The target is an RTX toxin-activating lysine-acyltransferase from Hyphomicrobiales, a type of enzyme that activates toxins by attaching fatty acyl groups to their lysines. The binding site spans strands, helices and loops, and mixes aromatic and aliphatic side chains with several arginines.

Target sequence: MTGNAPPPALRLLRPDKPAMALGLAVSYLMQKPAFANLRFGEWSRILVGQINRGHYCFAIDEAGQVQGFVGWALTSRDKAEAWVEGRLALSYEDSRAGECLVFNAWSANSTRVHRFLVDEARKLISDKQTLYFKRHYPDGTTRPVRLSVNDFVAGHIVRAATATDSSRRTVSR

The starting design is a three-helix minibinder of 80 residues: MTKEELMKEASNARNYVYLSSIPVDDLEDSEEDILYKKTIAEAEKVVDKLEELLEKYGNKPPKSKLREYIEQLEDYISEL

Co-folded model of the target and the binder:
Amino acid sequence: MTGNAPPPALRLLRPDKPAMALGLAVSYLMQKPAFANLRFGEWSRILVGQINRGHYCFAIDEAGQVQGFVGWALTSRDKAEAWVEGRLALSYEDSRAGECLVFNAWSANSTRVHRFLVDEARKLISDKQTLYFKRHYPDGTTRPVRLSVNDFVAGHIVRAATATDSSRRTVSR
Amino acid sequence: MTKEELMKEASNARNYVYLSSIPVDDLEDSEEDILYKKTIAEAEKVVDKLEELLEKYGNKPPKSKLREYIEQLEDYISEL
């Protein structure tokens, strides 16, 4: 895949050691405007929670460089609704399990990495009831997003998987 | 197409746009990144119109409006 035409392959990574995962996450995210100016104690506690629960992954390229990060929580509908409206900061215990998934950390260096992470997210959410996240806009406004998972998500996973080789239609299913 | 089929297609298109809209602000400023962010922003405007239509009419929106918005969303989705 590193030939003349196709872009390098991306893969997911979850390091074996939590301290390494935390170091990589901080080193990557501190360079991102959306994260760089957040209160360190608050967002680092979120990262530690995600890492300790295994609710995270990196996207890395063939050279082993981190190109993206995703972190989430699993929680009840009531808590996810409160979180997306800004009425609740999810604790570690709130985040351990539930029928709803909250993406509360998401970063990608490029559109290619973003698409890769969205495709992987479709697999992750396939057995959840509702996905929640906040859409942040350059003007500072925030939109709460709620997405009910249904048969459409499963169908998109199949179609997205056939596009893993973007230069050749139907090469992958 | 039945209204039920159009409603399902509208929901699918909306969900595709929403999943694609997971925070794109971290993207760099390549031509592809700028185009992707623009495509998302334009698609979100159509989703807003669709949601306003559904709020107004509930389960009985005019088929012609549903079809119009679905077609606009599908055009954007082809680039996402």

All structures here are computed, and every verdict on binding comes from a predicted score for the interface, not from a measurement.

At the start, the binder's first helix lies against target Val145, Leu147 and Phe152. The following loop reaches target Phe103, Trp106 and Phe133, while acidic residues of the second helix pair with target Arg115, Arg135 and Arg143. Each mutant is made from, and compared with, the best design so far, called the reference. Mutations always refer to the binder.

## Mutant 1: Tyr16Ile

Tyr16Ile, in the first helix, leaves predicted binding about the same. The tyrosine rests against target Phe152 and His156, whereas isoleucine finds no lasting partner. Binder Glu28 meanwhile gains contact with target Asn109, so the ring's contribution may be either small or offset. The starting design remains the reference.

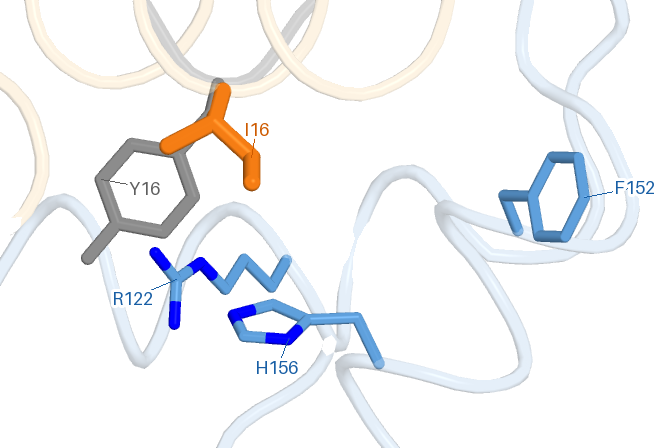
Tyr16Ile with target Arg122, Phe152 and His156; in close-ups the old side chain is gray, the new one orange and the target's residues blue. The close-ups each come from a single predicted structure, whose polar contacts are dashed; only those that persist from model to model count as bonds in the text.

## Mutant 2: Lys65Glu

Lys65Glu reverses a charge in the third helix and is neutral by the score. Neither side chain engages the target, which probably explains the tolerance. Binder Tyr18 picks up contacts with target Arg143 and Leu147 to no evident benefit, and Lys65 stays.

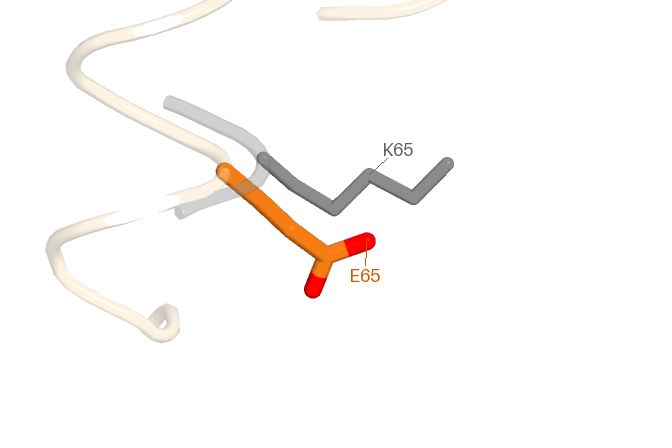
Lys65Glu, with no target residue near enough to draw.

## Mutant 3: Leu27Ile

Leu27Ile is predicted to bind more weakly and is dropped. Leucine, in the loop after the first helix, fits against target Ala108, Ser110 and Thr111. Isoleucine branches closer to the backbone and may suit that surface less well, but the mutant cannot be placed reliably on the target, so its contacts are unknown.

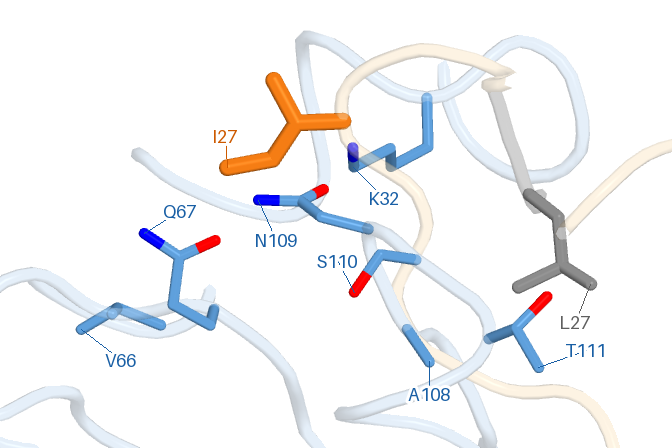
Leu27Ile laid onto the reference pose, near target Ala108, Asn109, Ser110 and Thr111.

## Mutant 4: Tyr16Asn

Tyr16Asn brings a predicted loss, and the reference stands. The ring that meets target Phe152 and His156 is gone, and the binding mode becomes uncertain. Isoleucine gives up the same contacts without penalty, so asparagine's poor helix-forming tendency is a more plausible cause than the missing ring.

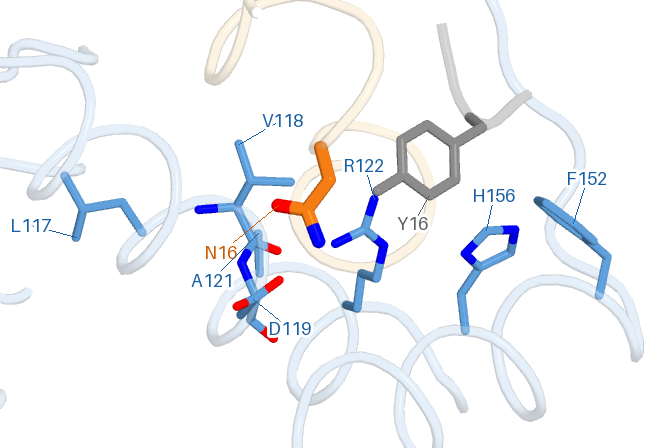
Tyr16Asn superimposed on the reference pose, with target Val118, Arg122, Phe152 and His156.

## Mutant 5: Asp26Glu

Asp26Glu makes no appreciable difference to predicted binding. This loop aspartate sits against target Ser107 and hydrogen-bonds to it. The longer glutamate only brushes that residue and neighbors such as target Lys32 and Trp106. The hydrogen bond appears dispensable, but the exchange offers no advantage and is not kept.

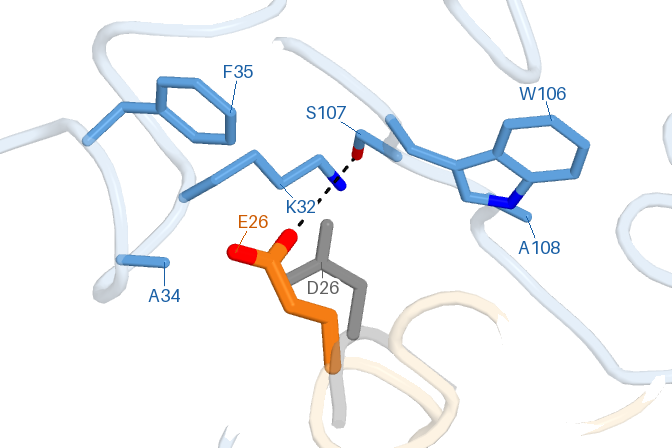
Asp26Glu among target Lys32, Ala34, Phe35, Trp106, Ser107 and Ala108.

## Mutant 6: Tyr18Leu

Tyr18Leu, in the first helix, is predicted to bind far more tightly. Tyrosine leans on target Val145, while leucine settles against target Leu147 on the same strand. A compact aliphatic side chain probably fits this nonpolar surface better than a bulky ring with a hydroxyl to accommodate. This mutant becomes the reference.

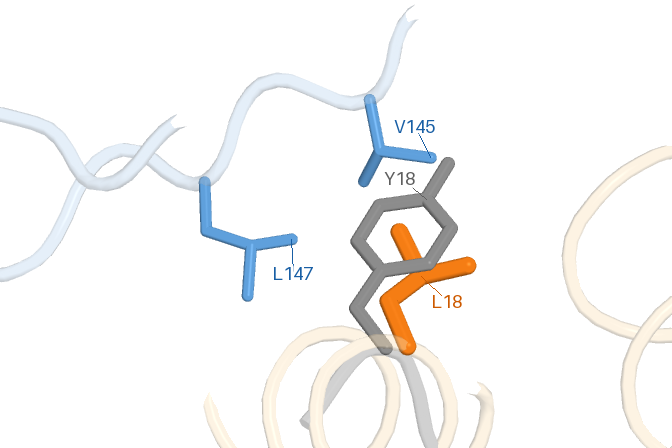
Tyr18Leu beside target Val145 and Leu147, with the old binder laid onto the new pose.

## Mutant 7: Arg14His/Asn59Ile

Arg14His/Asn59Ile is far inferior by the score and is discarded. In the reference, Arg14 of the first helix hydrogen-bonds to the backbone of target Arg146, and binder loop residue Asn59 merely grazes target Ala154. The mutant yields no dependable model of the complex. Histidine may be too short to reach that backbone, though the mutations cannot be judged separately.

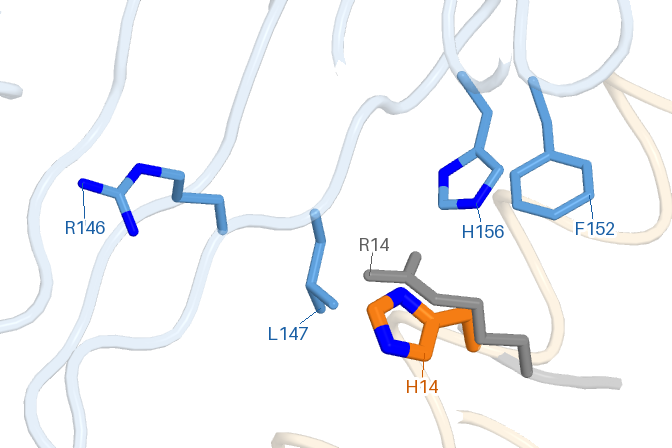
Arg14His laid onto the reference pose, with target Arg146, Leu147, Phe152 and His156.

## Mutant 8: Leu54Tyr

With Leu54Tyr, in the second helix, predicted binding is essentially unchanged. Leucine touches target Ile157, while tyrosine holds no persistent contact, which suggests that this interaction matters little. The reference keeps its leucine.

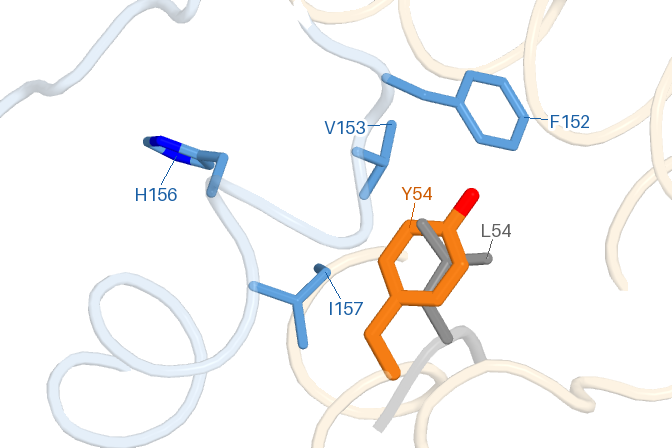
Leu54Tyr with target Phe152, Val153, His156 and Ile157.

## Mutant 9: Tyr16Gln

Tyr16Gln gives a large predicted gain and joins Tyr18Leu in the reference. In this background the tyrosine lies against target Arg122, which glutamine only skims, so the contacts do not explain the result. Glutamine is more polar than isoleucine and more at home in a helix than asparagine, which may help. Those mutants still carry Tyr18, however, so the comparison is imperfect.

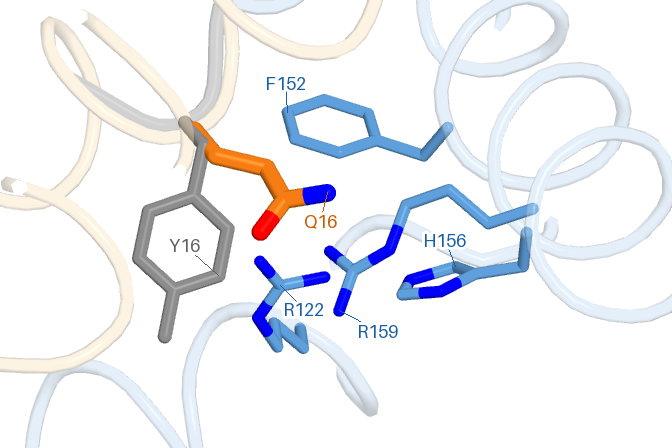
Tyr16Gln near target Arg122, Phe152, His156 and Arg159, with the old binder laid onto the new pose.

## Mutant 10: Met1Arg/Glu9Phe

Met1Arg/Glu9Phe is predicted to diminish binding sharply and is not carried forward. Neither the chain's first residue nor position 9 in the first helix holds on to the target, before or after. Yet the binder shifts: its Arg14 and Ser21 lose their hydrogen bonds to target Arg146 and Arg135, and its Leu18 leaves target Leu147. New contacts, such as binder Gln16 with target Ile157, apparently fail to compensate. Which mutation causes the shift is unclear.

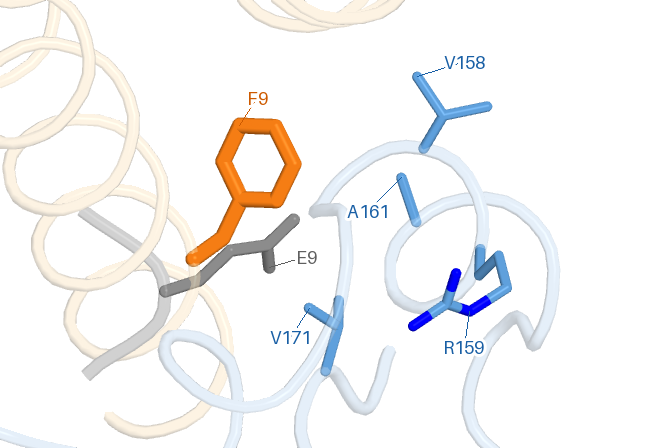
Glu9Phe with target Val158, Arg159, Ala161 and Val171.

## Mutant 11: Ser11Arg/Glu79Lys

Ser11Arg/Glu79Lys is superior by the score, and both mutations enter the reference. In the first helix, serine hardly reaches target Asp151, whereas arginine lies against it and offers a complementary charge. Next door, binder Asn12 gains packing and a hydrogen bond to the backbone at target Val153. Position 79, in the third helix, bonds to target Arg115 through its own backbone either way. The visible changes cluster around Arg11, but neither mutation is tested alone.

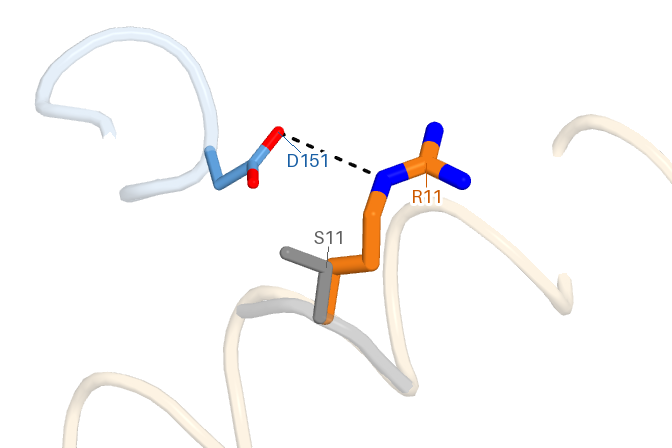
Ser11Arg beside target Asp151.

## Mutant 12: Glu9Trp

Glu9Trp is about level with the reference by the score and is set aside. Unlike glutamate, tryptophan reaches target Val153 and His156, so added contact does not guarantee a predicted gain. Position 9 tolerates a large ring here, which cautions against blaming bulk alone for the Met1Arg/Glu9Phe result.

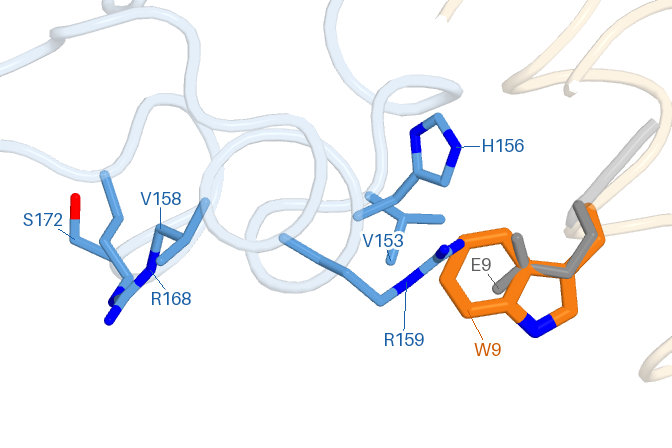
Glu9Trp with target Val153, His156, Val158 and Arg159.

## Mutant 13: Asn15Ile

A large predicted loss follows from Asn15Ile, so the first helix keeps its asparagine. That residue nestles against target Leu147 and Phe152 and hydrogen-bonds to the backbone of target Ser148. Isoleucine, with no polar side-chain group, retains only the Leu147 contact. The binder also moves, separating its Asn12 from target Val153 and its Gln16 from target Phe152. Asn15 seems to hold this helix in register.

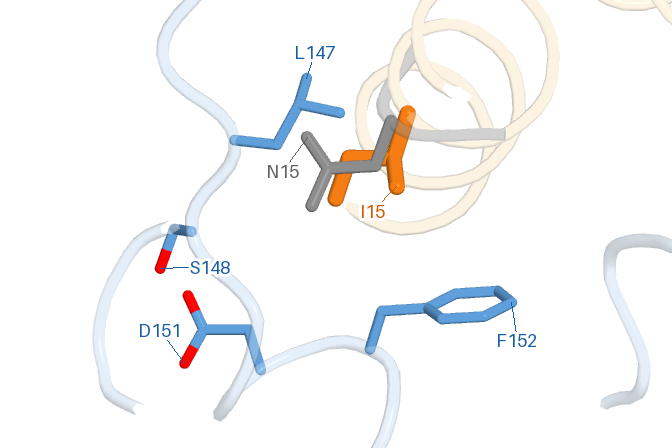
Asn15Ile with target Leu147, Ser148, Asp151 and Phe152.

## Mutant 14: Glu32Pro

Glu32Pro, in the second helix, is predicted to bind more weakly. Glutamate rests on target Thr111 and forms a salt bridge with target Arg115. Proline gives up the bridge, scarcely meets the threonine and may also disturb the helix. A new salt bridge from binder Asp25 to target Arg135 does not appear to make up for this, and Glu32 stays.

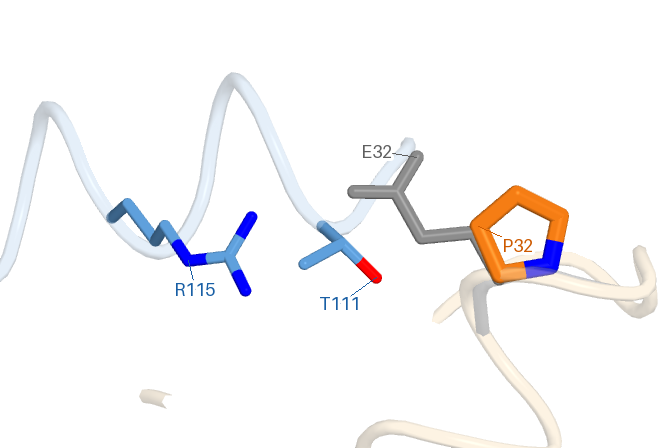
Glu32Pro beside target Thr111 and Arg115.

## Mutant 15: Leu27Tyr/Leu80Tyr

By the score, Leu27Tyr/Leu80Tyr is far inferior, and the reference is retained. Tyr27 keeps leucine's contacts with target Ala108 and Ser110, adds Asn109 and Thr111, and hydrogen-bonds to the latter. At the binder's C terminus, Tyr80 preserves its backbone bond to target Arg115 and also presses against that residue.

Elsewhere, binder Glu28 loses its backbone pairing with target Asn109, and binder Glu32 loses its hold on target Thr111 and Arg115. The larger rings may displace more useful interactions, though their separate effects are unknown.

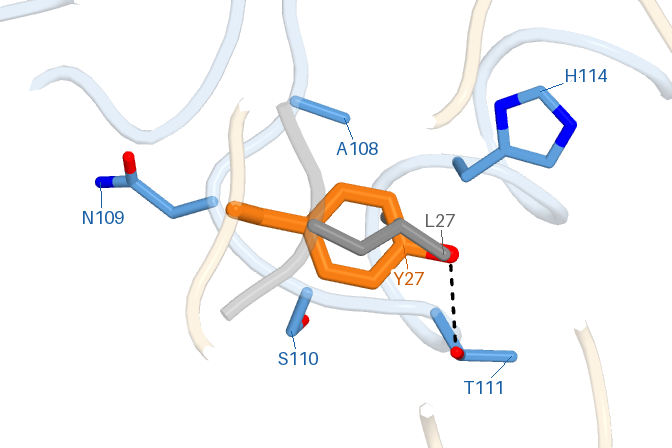
Leu27Tyr with target Ala108, Asn109, Ser110, Thr111 and His114.

## Mutant 16: Tyr36Phe

Tyr36Phe is predicted to bind about as well as the reference, which stays as it is. Either ring extends from the second helix to target Thr111, His114 and Arg115, so the hydroxyl seems unnecessary.

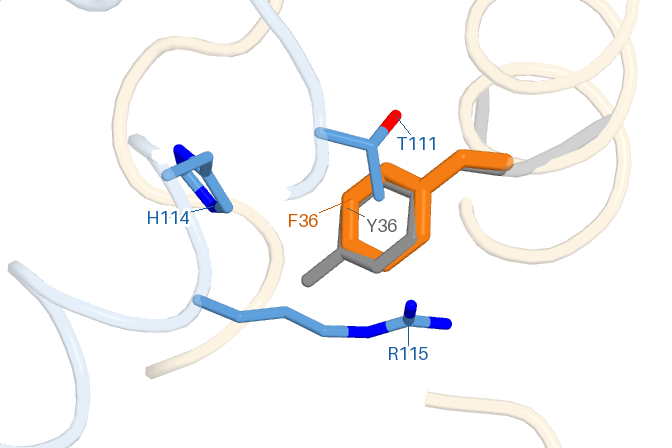
Tyr36Phe with target Thr111, His114 and Arg115.

## Mutant 17: Pro23Ala

Pro23Ala is predicted to boost binding and is adopted. The loop proline contacts target Phe133, while alanine meets target Trp106. Binder Ser21 now lies against target Arg135, and binder Asp25 forms a salt bridge with that arginine and touches target Pro138. In exchange, binder Leu19 parts from target Arg122 and Leu147, and binder Val24 from target His114. Removing proline's backbone constraint may let the loop settle more favorably.

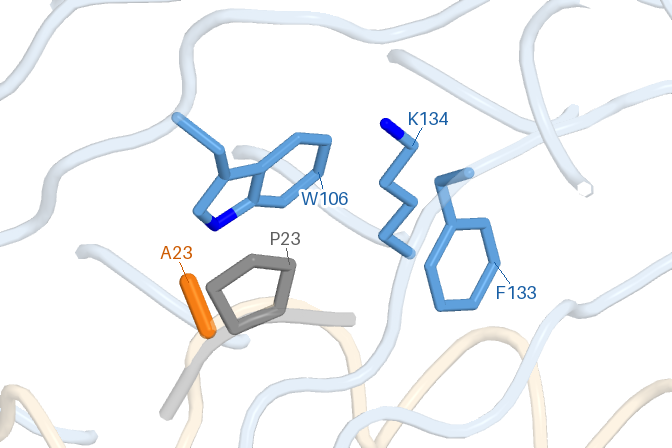
Pro23Ala with target Trp106, Phe133 and Lys134.

## The resulting design and the target's preferences

The best design overall is Ser11Arg/Tyr16Gln/Tyr18Leu/Pro23Ala/Glu79Lys. It is predicted to bind far more tightly than the start, and its interface is modelled with confidence.

Final sequence: MTKEELMKEARNARNQVLLSSIAVDDLEDSEEDILYKKTIAEAEKVVDKLEELLEKYGNKPPKSKLREYIEQLEDYISKL

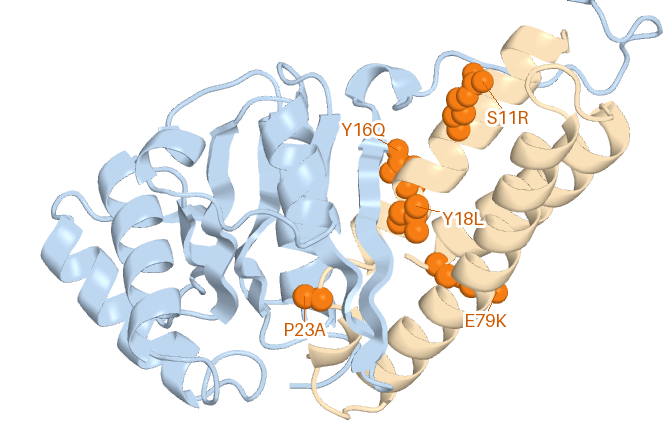
The whole final complex, with the target pale blue, the binder pale orange and side chains that differ from the start as orange spheres.

Along the binder's first helix, the predictions favor aliphatic packing surrounded by well-placed polar groups. The largest predicted gains come from leucine at 18, which ends up against target Val145 and Leu147, and glutamine at 16, which in the final model hydrogen-bonds to target Arg122 and touches Phe152. Binder Asn12, Arg14 and Asn15 bond to the target's backbone, with the clearest evidence for keeping Asn15. Arginine at 11, facing target Asp151, is favored in combination with lysine at 79.

In the binder's loop, the predictions prefer alanine to proline at 23 and leucine to isoleucine at 27. Binder Ile22 covers the target's aromatic cluster, although no mutant tests it. The second helix supplies an aromatic ring at 36, with or without a hydroxyl, and acids facing target arginines: Glu32 for Arg115, Glu44 for Arg135, and Asp48 and Glu51 for Arg143. Of these acids, only Glu32 is tested.

The predictions argue against asparagine at 16, isoleucine at 15, proline at 32 and paired tyrosines at 27 and 80, as well as the combinations Arg14His/Asn59Ile and Met1Arg/Glu9Phe. Overall, they favor side chains that fit the target's nonpolar patches while preserving the hydrogen bonds to its backbone and the salt bridges to its arginines.